# Minibinder mutations against tRNA (cytidine(34)-2'-O)-methyltransferase

An arginine on one of the target's helices stood out at this site, meeting the starting binder through a salt bridge, side-chain packing and a backbone hydrogen bond. The target was tRNA (cytidine(34)-2'-O)-methyltransferase, and the binder had 70 residues. All structures and binding effects here came from computation rather than experiment.

Target sequence: MLNIALYQPDIPQNTAAIIRTCACLGLKLEIIKPAGFVLNEKKLDRIYMDYLKDCEIFYHESFDTFVKSKKQKRIILFTTKTTNNYTKFIFKKNDTLLFGSESKGVSEEVHGTIKNKLNIPIKNNTRSLNLATSVAIASSEALRQFG

Starting binder: QGLKEIEDFKNSNYFLVFVFDKGKLKGLFVENDKLRKAAEKLEKEGIPFFLLPIPDEDAEVVRDYVERNF

Co-folded model of the target and the binder:
């Protein structure tokens, strides 16, 4: 099982697309609060219709609570602040792929805490991919490796 | 199912298409919304698939990944 974790997401349309992606790919989704928008079942239903029934979603009140929940399982941060290409990394089942917020990424503390950091390279490195796009291709690479 | 999702995202020019066989991701490609031919063929053949709209500015990066690895 592959897990996707969103650190303090702040654009609800991206979270909607990620829920759909996780439901279709059979992935668990974790959201590290606070989100930059209201997270409730009714708002998610308006955006996502029936996909919420097919995606297990877990909420963490803080990054510290999220890390403790992983115990010895790996957390892998996707960030532009590294040159480690994600296609060269060997993923394992039960890995958690962590993505920063659209506006701010992750804090310096989070960045310093996570050992495994990967980049999705783009030709113009002055910008980052859309969050939902990043989740889709990162999770697809891990699933491609699992066969 | 997949064609209904295309209609719900009619403002997107590009889609990432996930193709499944026996519950596993077996194919991945980028399709321009104006063509839709591959998605329509998959639906006619009863092949499970999922569409994700992607921003125009991301299409090249996604296509490069897909063509190199899938």
């Amino acid at each position: 099982m592959l897990n996707i974790a969103l650190y303090q997401p702040d654009i609800p349309q991206n979270t909607a697309a990620i829920i759909r992606t996780c439901a279709c790919l059979g992935l668990k989704l974790e959201i590290i609060k606070p989100a930059g928008f209201v997270l409730n079942e009714k708002k998610l239903d308006r955006i996502y219709m029936d996909y919420l029934k097919d995606c297990e979603i877990f909420y963490h009140e803080s990054f510290d609570t999220f890390v403790k929940s992983k115990k010895q399982k790996r957390i892998i941060l996707f960030t532009t602040k590294t040159t480690n290409n994600y296609t060269k990394f060997i993923f394992k089942k039960n890995d958690t792929l962590l993505f920063g917020s659209e506006s701010k990424g992750v804090s310096e503390e989070v960045h310093g805490t996570i050992k495994n950091k990967l980049n999705i390279p783009i030709k113009n490195n002055t910008r980052s991919l859309n969050l939902a796009t990043s989740v889709a291709i990162a999770s697809s690479e891990a699933l491609r490796q699992f066969g | 199912q997949g064609l209904k999702e295309i209609e719900d995202f009619k403002n997107s020019n590009y889609f990432l298409v996930f193709v499944f066989d026996k519950g596993k991701l077996k194919g991945l490609f980028v399709e321009n919304d104006k063509l839709r031919k591959a998605a329509e063929k998959l639906e006619k053949e009863g092949i499970p698939f999922f569409l994700l709209p992607i921003p125009d500015e991301d299409a090249e990066v996604v296509r490069d990944y897909v063509e190199r690895n899938f």

Initially, the binder's strands lay against target Arg20, Thr21, Cys24 and Leu25, while its third helix ran from target Leu129 toward Glu141. Each mutant was built on, and compared with, the best design so far, called the working design.

## 1. Leu28Pro

Leu28Pro was predicted to be a large loss for binding. This leucine, in the binder's second strand, had only grazed target Ser140, and proline made no lasting contact. Elsewhere, binder Phe50, Val62 and Tyr65 lost their packing on target Arg20, Ile137 and Thr87, respectively. Proline lacks a backbone amide hydrogen, so it may have distorted the sheet supporting the interface.

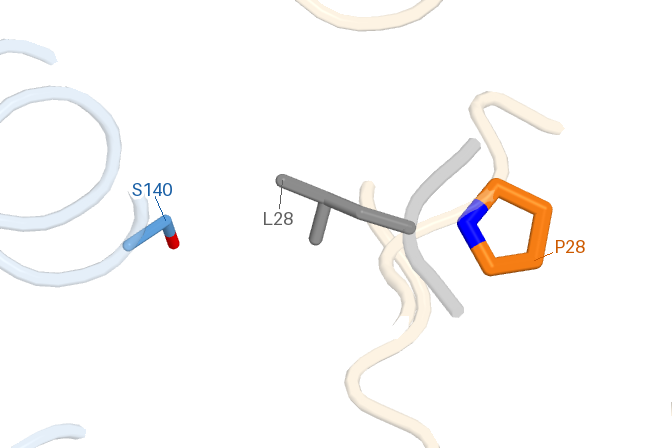
Leu28Pro near target Ser140, with the old side chain gray, the new one orange and target residues blue. The close-ups each come from a single predicted structure, whose polar contacts are dashed; the text counts only contacts that most of the models share.

## 2. Asn69His

The Asn69His mutant was predicted to bind more avidly than the working design. Late in the binder's third helix, asparagine had hardly reached target Thr87 and Arg144, whereas histidine packed against both. The larger, flat ring probably filled the gap while remaining polar enough for these neighbours. This mutant became the working design.

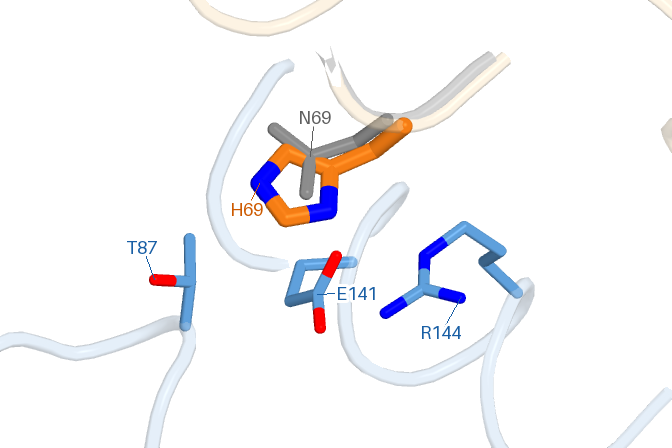
Asn69His with target Thr87, Glu141 and Arg144.

## 3. Glu57Ala

When Glu57Ala was introduced, the modelled complex was about as tight as before. Alanine, early in the third helix, kept both the packing on target Arg127 and the backbone hydrogen bond to it. Neither apparently needed the carboxylate. The mutation was not carried forward.

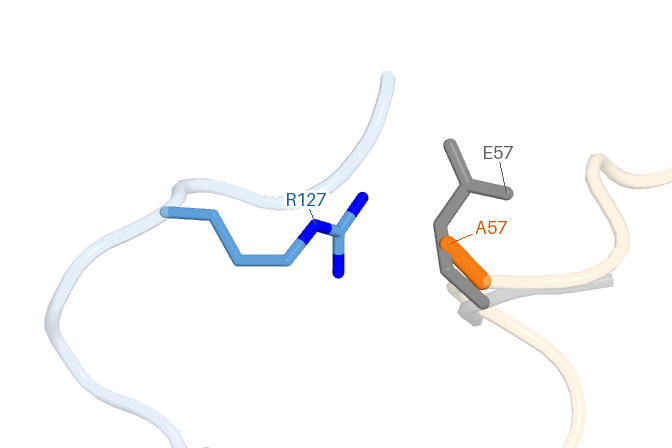
Glu57Ala beside target Arg127.

## 4. Glu5Asp and Leu25Met

With Glu5Asp and Leu25Met, the binder was predicted to hold the target more loosely. In the first helix, the shorter aspartate exchanged a salt bridge with target Arg20 for a hydrogen bond to target Tyr51. In the second strand, methionine still lay against target Ser140 but traded the target's own Leu25 for Leu143. Binder Tyr65 also shifted from target Thr87 toward Ser140. Either mutation could have been responsible, and both were dropped.

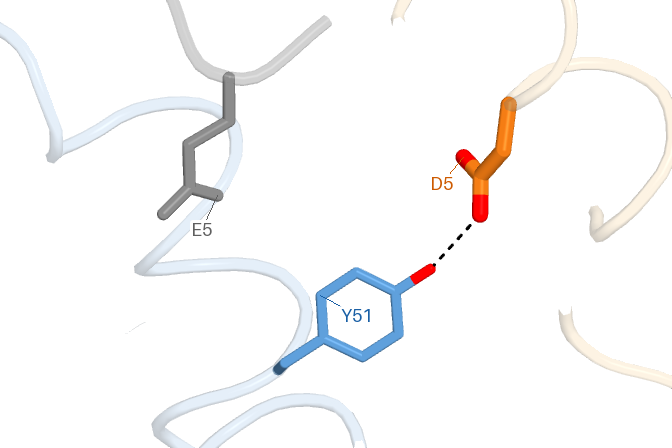
Glu5Asp near target Tyr51, with the old binder superimposed on the new pose.

## 5. Glu60Gln and Tyr65Phe

There was reason to expect that Glu60Gln with Tyr65Phe would weaken binding. Both sat in the third helix. Glutamine gave up only a faint contact with target Lys123. Phenylalanine still packed on target Tyr86, Ile137 and Glu141 but, lacking a hydroxyl, lost tyrosine's hydrogen bonds to the Glu141 side chain and backbone. Binder His69 picked up a bond to Glu141 but left target Arg144. The missing hydroxyl was a plausible cause, though it was not tested alone. Neither mutation was kept.

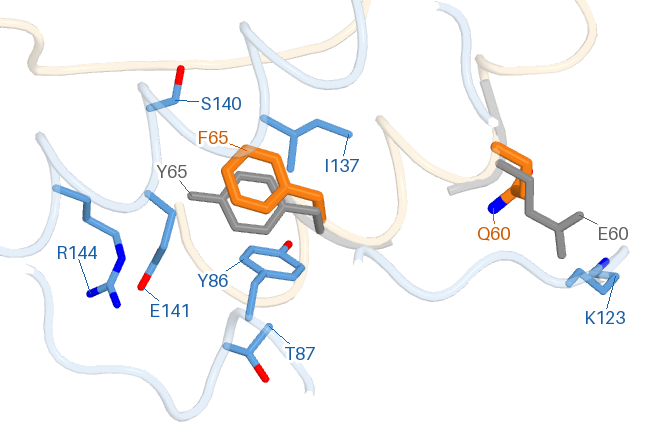
Tyr65Phe and Glu60Gln with target Tyr86, Lys123, Ile137 and Glu141.

## 6. Tyr65Arg

By the prediction, Tyr65Arg was a major setback for binding. Arginine stayed against target Tyr86 and Ile137 but turned toward Pro121, hydrogen-bonding to its backbone and abandoning Thr87 and Glu141. A flexible, charged chain seemed a poor substitute for a ring that both covered nonpolar surface and bonded to the glutamate. Tyrosine stayed.

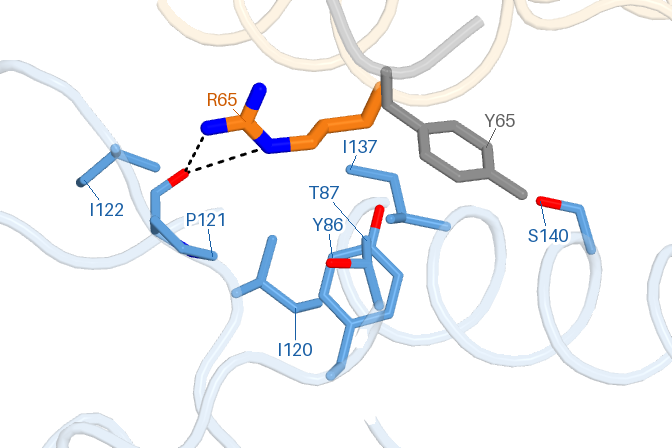
Tyr65Arg among target Tyr86, Pro121 and Ile137.

## 7. Gly27Leu and Phe70Trp

The mutant carrying Gly27Leu and Phe70Trp was predicted to bind more strongly than the working design. Leucine, in the second strand, brushed target Ser140 where glycine had made no stable contact. Tryptophan, at the binder's C-terminus, rested on target Ser140 and Arg144 as phenylalanine had. Binder Leu25 moved from Ser140 to target Leu143. The extra bulk may have filled this edge better, and leucine may have steadied the strand, but their contributions could not be separated. Both entered the working design.

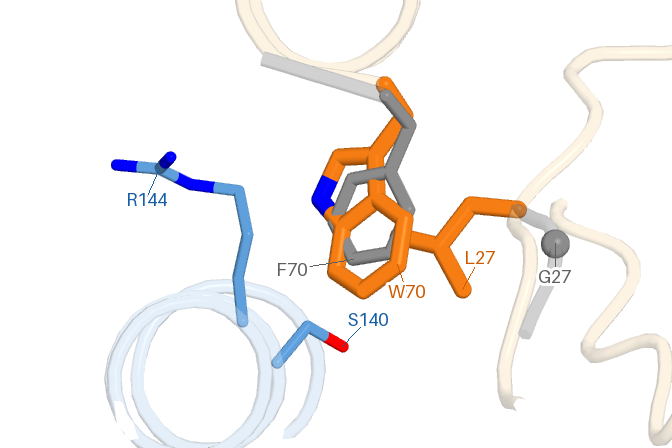
Phe70Trp and Gly27Leu by target Ser140 and Arg144.

## 8. Glu5Asp

When Glu5Asp was introduced alone, predicted binding was essentially unchanged. Glutamate now hydrogen-bonded to target Tyr51, which aspartate scarcely reached, so that bond appeared dispensable. This pointed toward Leu25Met as the problem in mutant 4, although the background had since changed. Glutamate was retained.

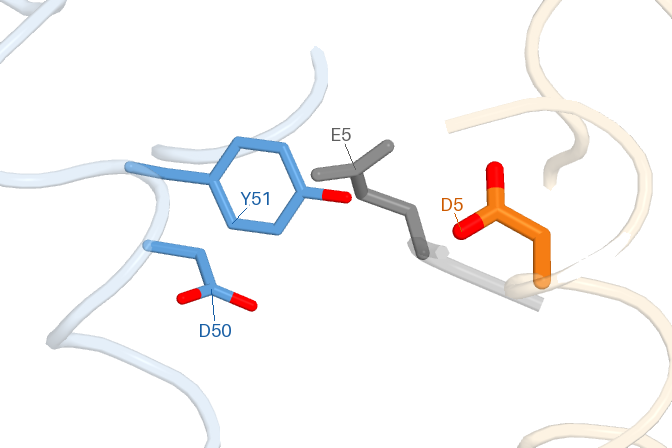
Glu5Asp near target Asp50 and Tyr51.

## 9. Glu5Asp and Leu52Glu

With Glu5Asp and Leu52Glu together, the binder was computed to hold the target much as the working design did. Leu52, in the third strand, had only skimmed target Ala17, Thr21, Ala132 and Ala136. Both new acids formed salt bridges with target Arg20, and position 5 lost its bond to target Tyr51. The cost of stripping water from charged groups may have offset the pairing. Neither mutation was adopted.

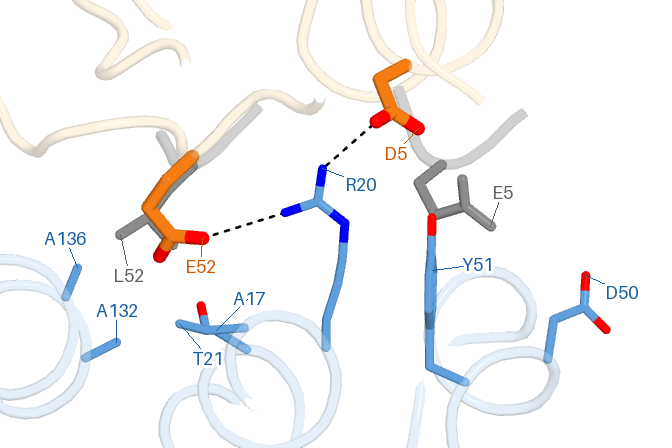
Leu52Glu and Glu5Asp with target Arg20, Thr21 and Tyr51.

## 10. Phe20Leu

Phe20Leu was expected to make binding neither stronger nor weaker. The first-strand phenylalanine had packed on target Leu25, while the smaller leucine merely grazed target Cys24. Binder Phe18 and Leu25 also covered the target's leucine, perhaps making this ring redundant. The working design was unchanged.

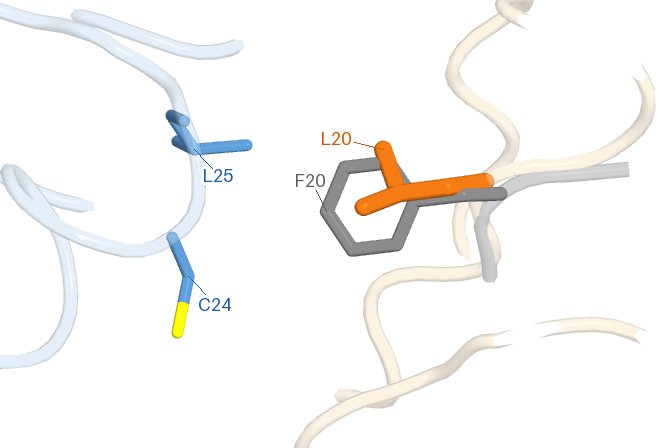
Phe20Leu beside target Cys24 and Leu25.

## 11. Leu52Glu

On its own, Leu52Glu looked like a non-event for predicted binding. Glutamate replaced leucine's glancing contacts with a salt bridge to target Arg20 and a hydrogen bond to target Thr21. Binder Asp8 gained packing on target Ile47, but binder Asp58 lost its bond to target Thr133. Gains and losses may have cancelled, and leucine stayed.

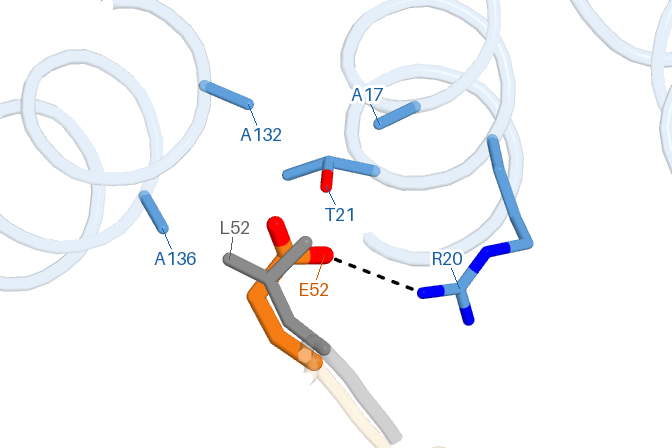
Leu52Glu with target Arg20 and Thr21.

## 12. Phe50Gln

The Phe50Gln mutant was expected to bind about as well as the working design. In the third strand, glutamine kept the packing on target Cys24 but lost that on Thr21. Binder Phe18 also settled against Cys24, possibly compensating for the missing ring. The mutation was not kept.

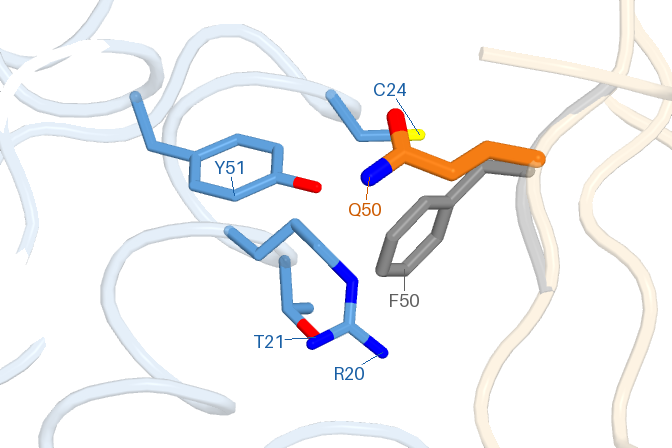
Phe50Gln beside target Thr21 and Cys24.

## 13. Tyr65Arg and Trp70Leu

When Tyr65Arg and Trp70Leu were introduced, the modelled complex was far weaker. This time arginine formed a salt bridge with target Glu141 and a hydrogen bond to Ser140, but it left Tyr86 and came close to the like-charged Arg144. Leucine lost tryptophan's packing on Ser140 and Arg144. Binder Val62 and His69 also came away from target Ile137 and Thr87, respectively. Because Tyr65Arg had already fared very poorly alone, the cost of Trp70Leu remained unclear. Both were discarded.

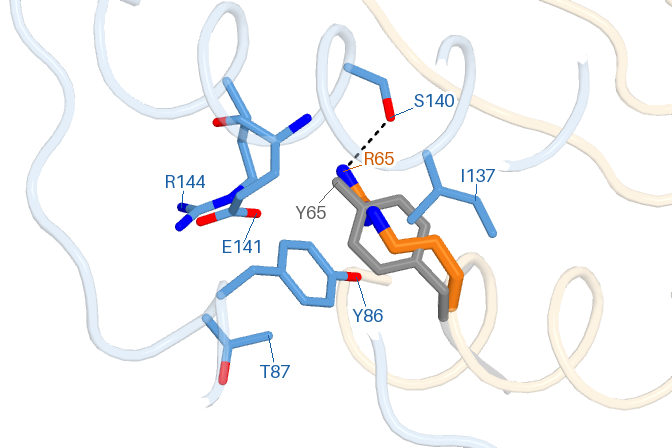
Tyr65Arg with target Tyr86, Ser140, Glu141 and Arg144.

## 14. Glu5Arg and Val61Pro

With Glu5Arg and Val61Pro, the binder's predicted grip stayed about the same. Arginine swapped the hydrogen bond to target Tyr51 for a salt bridge with target Asp50. Proline packed on target Ile122 and Leu129 just as valine had. It is similarly compact and nonpolar, and lying early in the third helix may have limited any disruption. Neither mutation was carried forward.

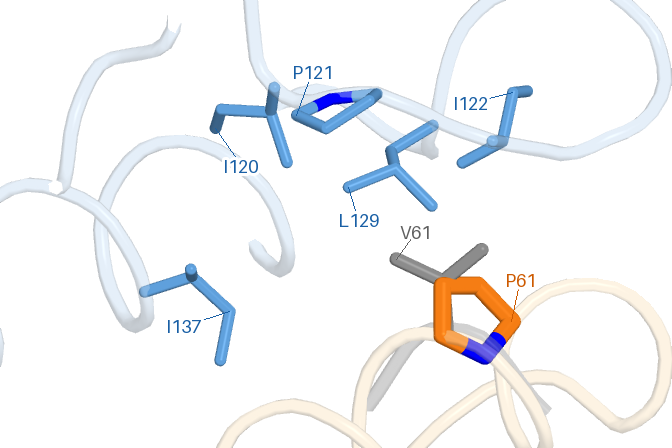
Val61Pro against target Ile122 and Leu129.

## 15. Leu27Met and Leu51Ser

There was little reason to expect Leu27Met with Leu51Ser to shift binding either way. Methionine packed more fully on target Ser140 than leucine had. Serine, in the third strand, preserved the hydrogen bond to target Arg20, presumably because that bond used the binder's backbone. Both leucines remained in the working design.

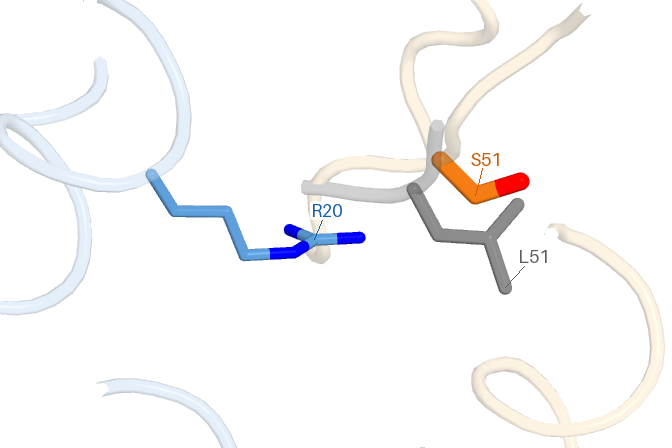
Leu51Ser next to target Arg20.

## 16. Leu25Asn and Val62Arg

Leu25Asn with Val62Arg amounted to a severe predicted loss for binding. Binder Leu25 had packed on target Leu25 and Leu143, and Val62, in the third helix, on target Ile137. The mutant could not be placed reliably on the target, so its contacts were unknown. Putting polar or charged groups against these hydrophobic patches was a plausible cause, though neither mutation was tested alone. Both were rejected.

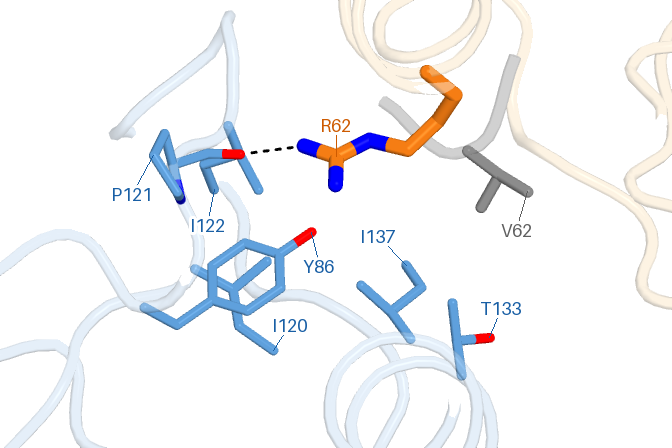
Val62Arg with target Tyr86, Thr133 and Ile137.

## The final design

The best design overall was mutant 7, which carried Gly27Leu, Asn69His and Phe70Trp. It was predicted to bind better than the starting binder, with a confidently modelled interface.

Final binder: QGLKEIEDFKNSNYFLVFVFDKGKLKLLFVENDKLRKAAEKLEKEGIPFFLLPIPDEDAEVVRDYVERHW

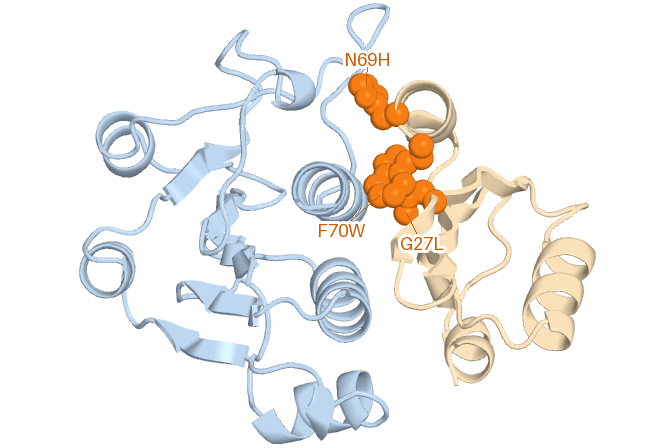
The final complex, with the target pale blue, the binder pale orange and the mutated side chains as orange spheres.

## What this target wants

The predictions favored tyrosine at binder position 65, with its ring on target Tyr86 and Ile137 and its hydroxyl available to Glu141. They also favored histidine at 69 against target Thr87 and Arg144 and, as a pair, leucine at 27 and tryptophan at 70 near target Ser140. Nonpolar binder Leu25 and Val62 appeared worth preserving, on evidence from double mutants only. Binder Asp58 hydrogen-bonded to target Asn130 and Thr133 but was never varied.

Binder positions 5, 20, 50, 51, 52, 57 and 61 tolerated the substitutions tried, some only in pairs, and extra salt bridges to target Arg20 brought no predicted gain. The predictions argued most strongly against proline at strand position 28, arginine at 65, and polar residues at 25 and 62 together.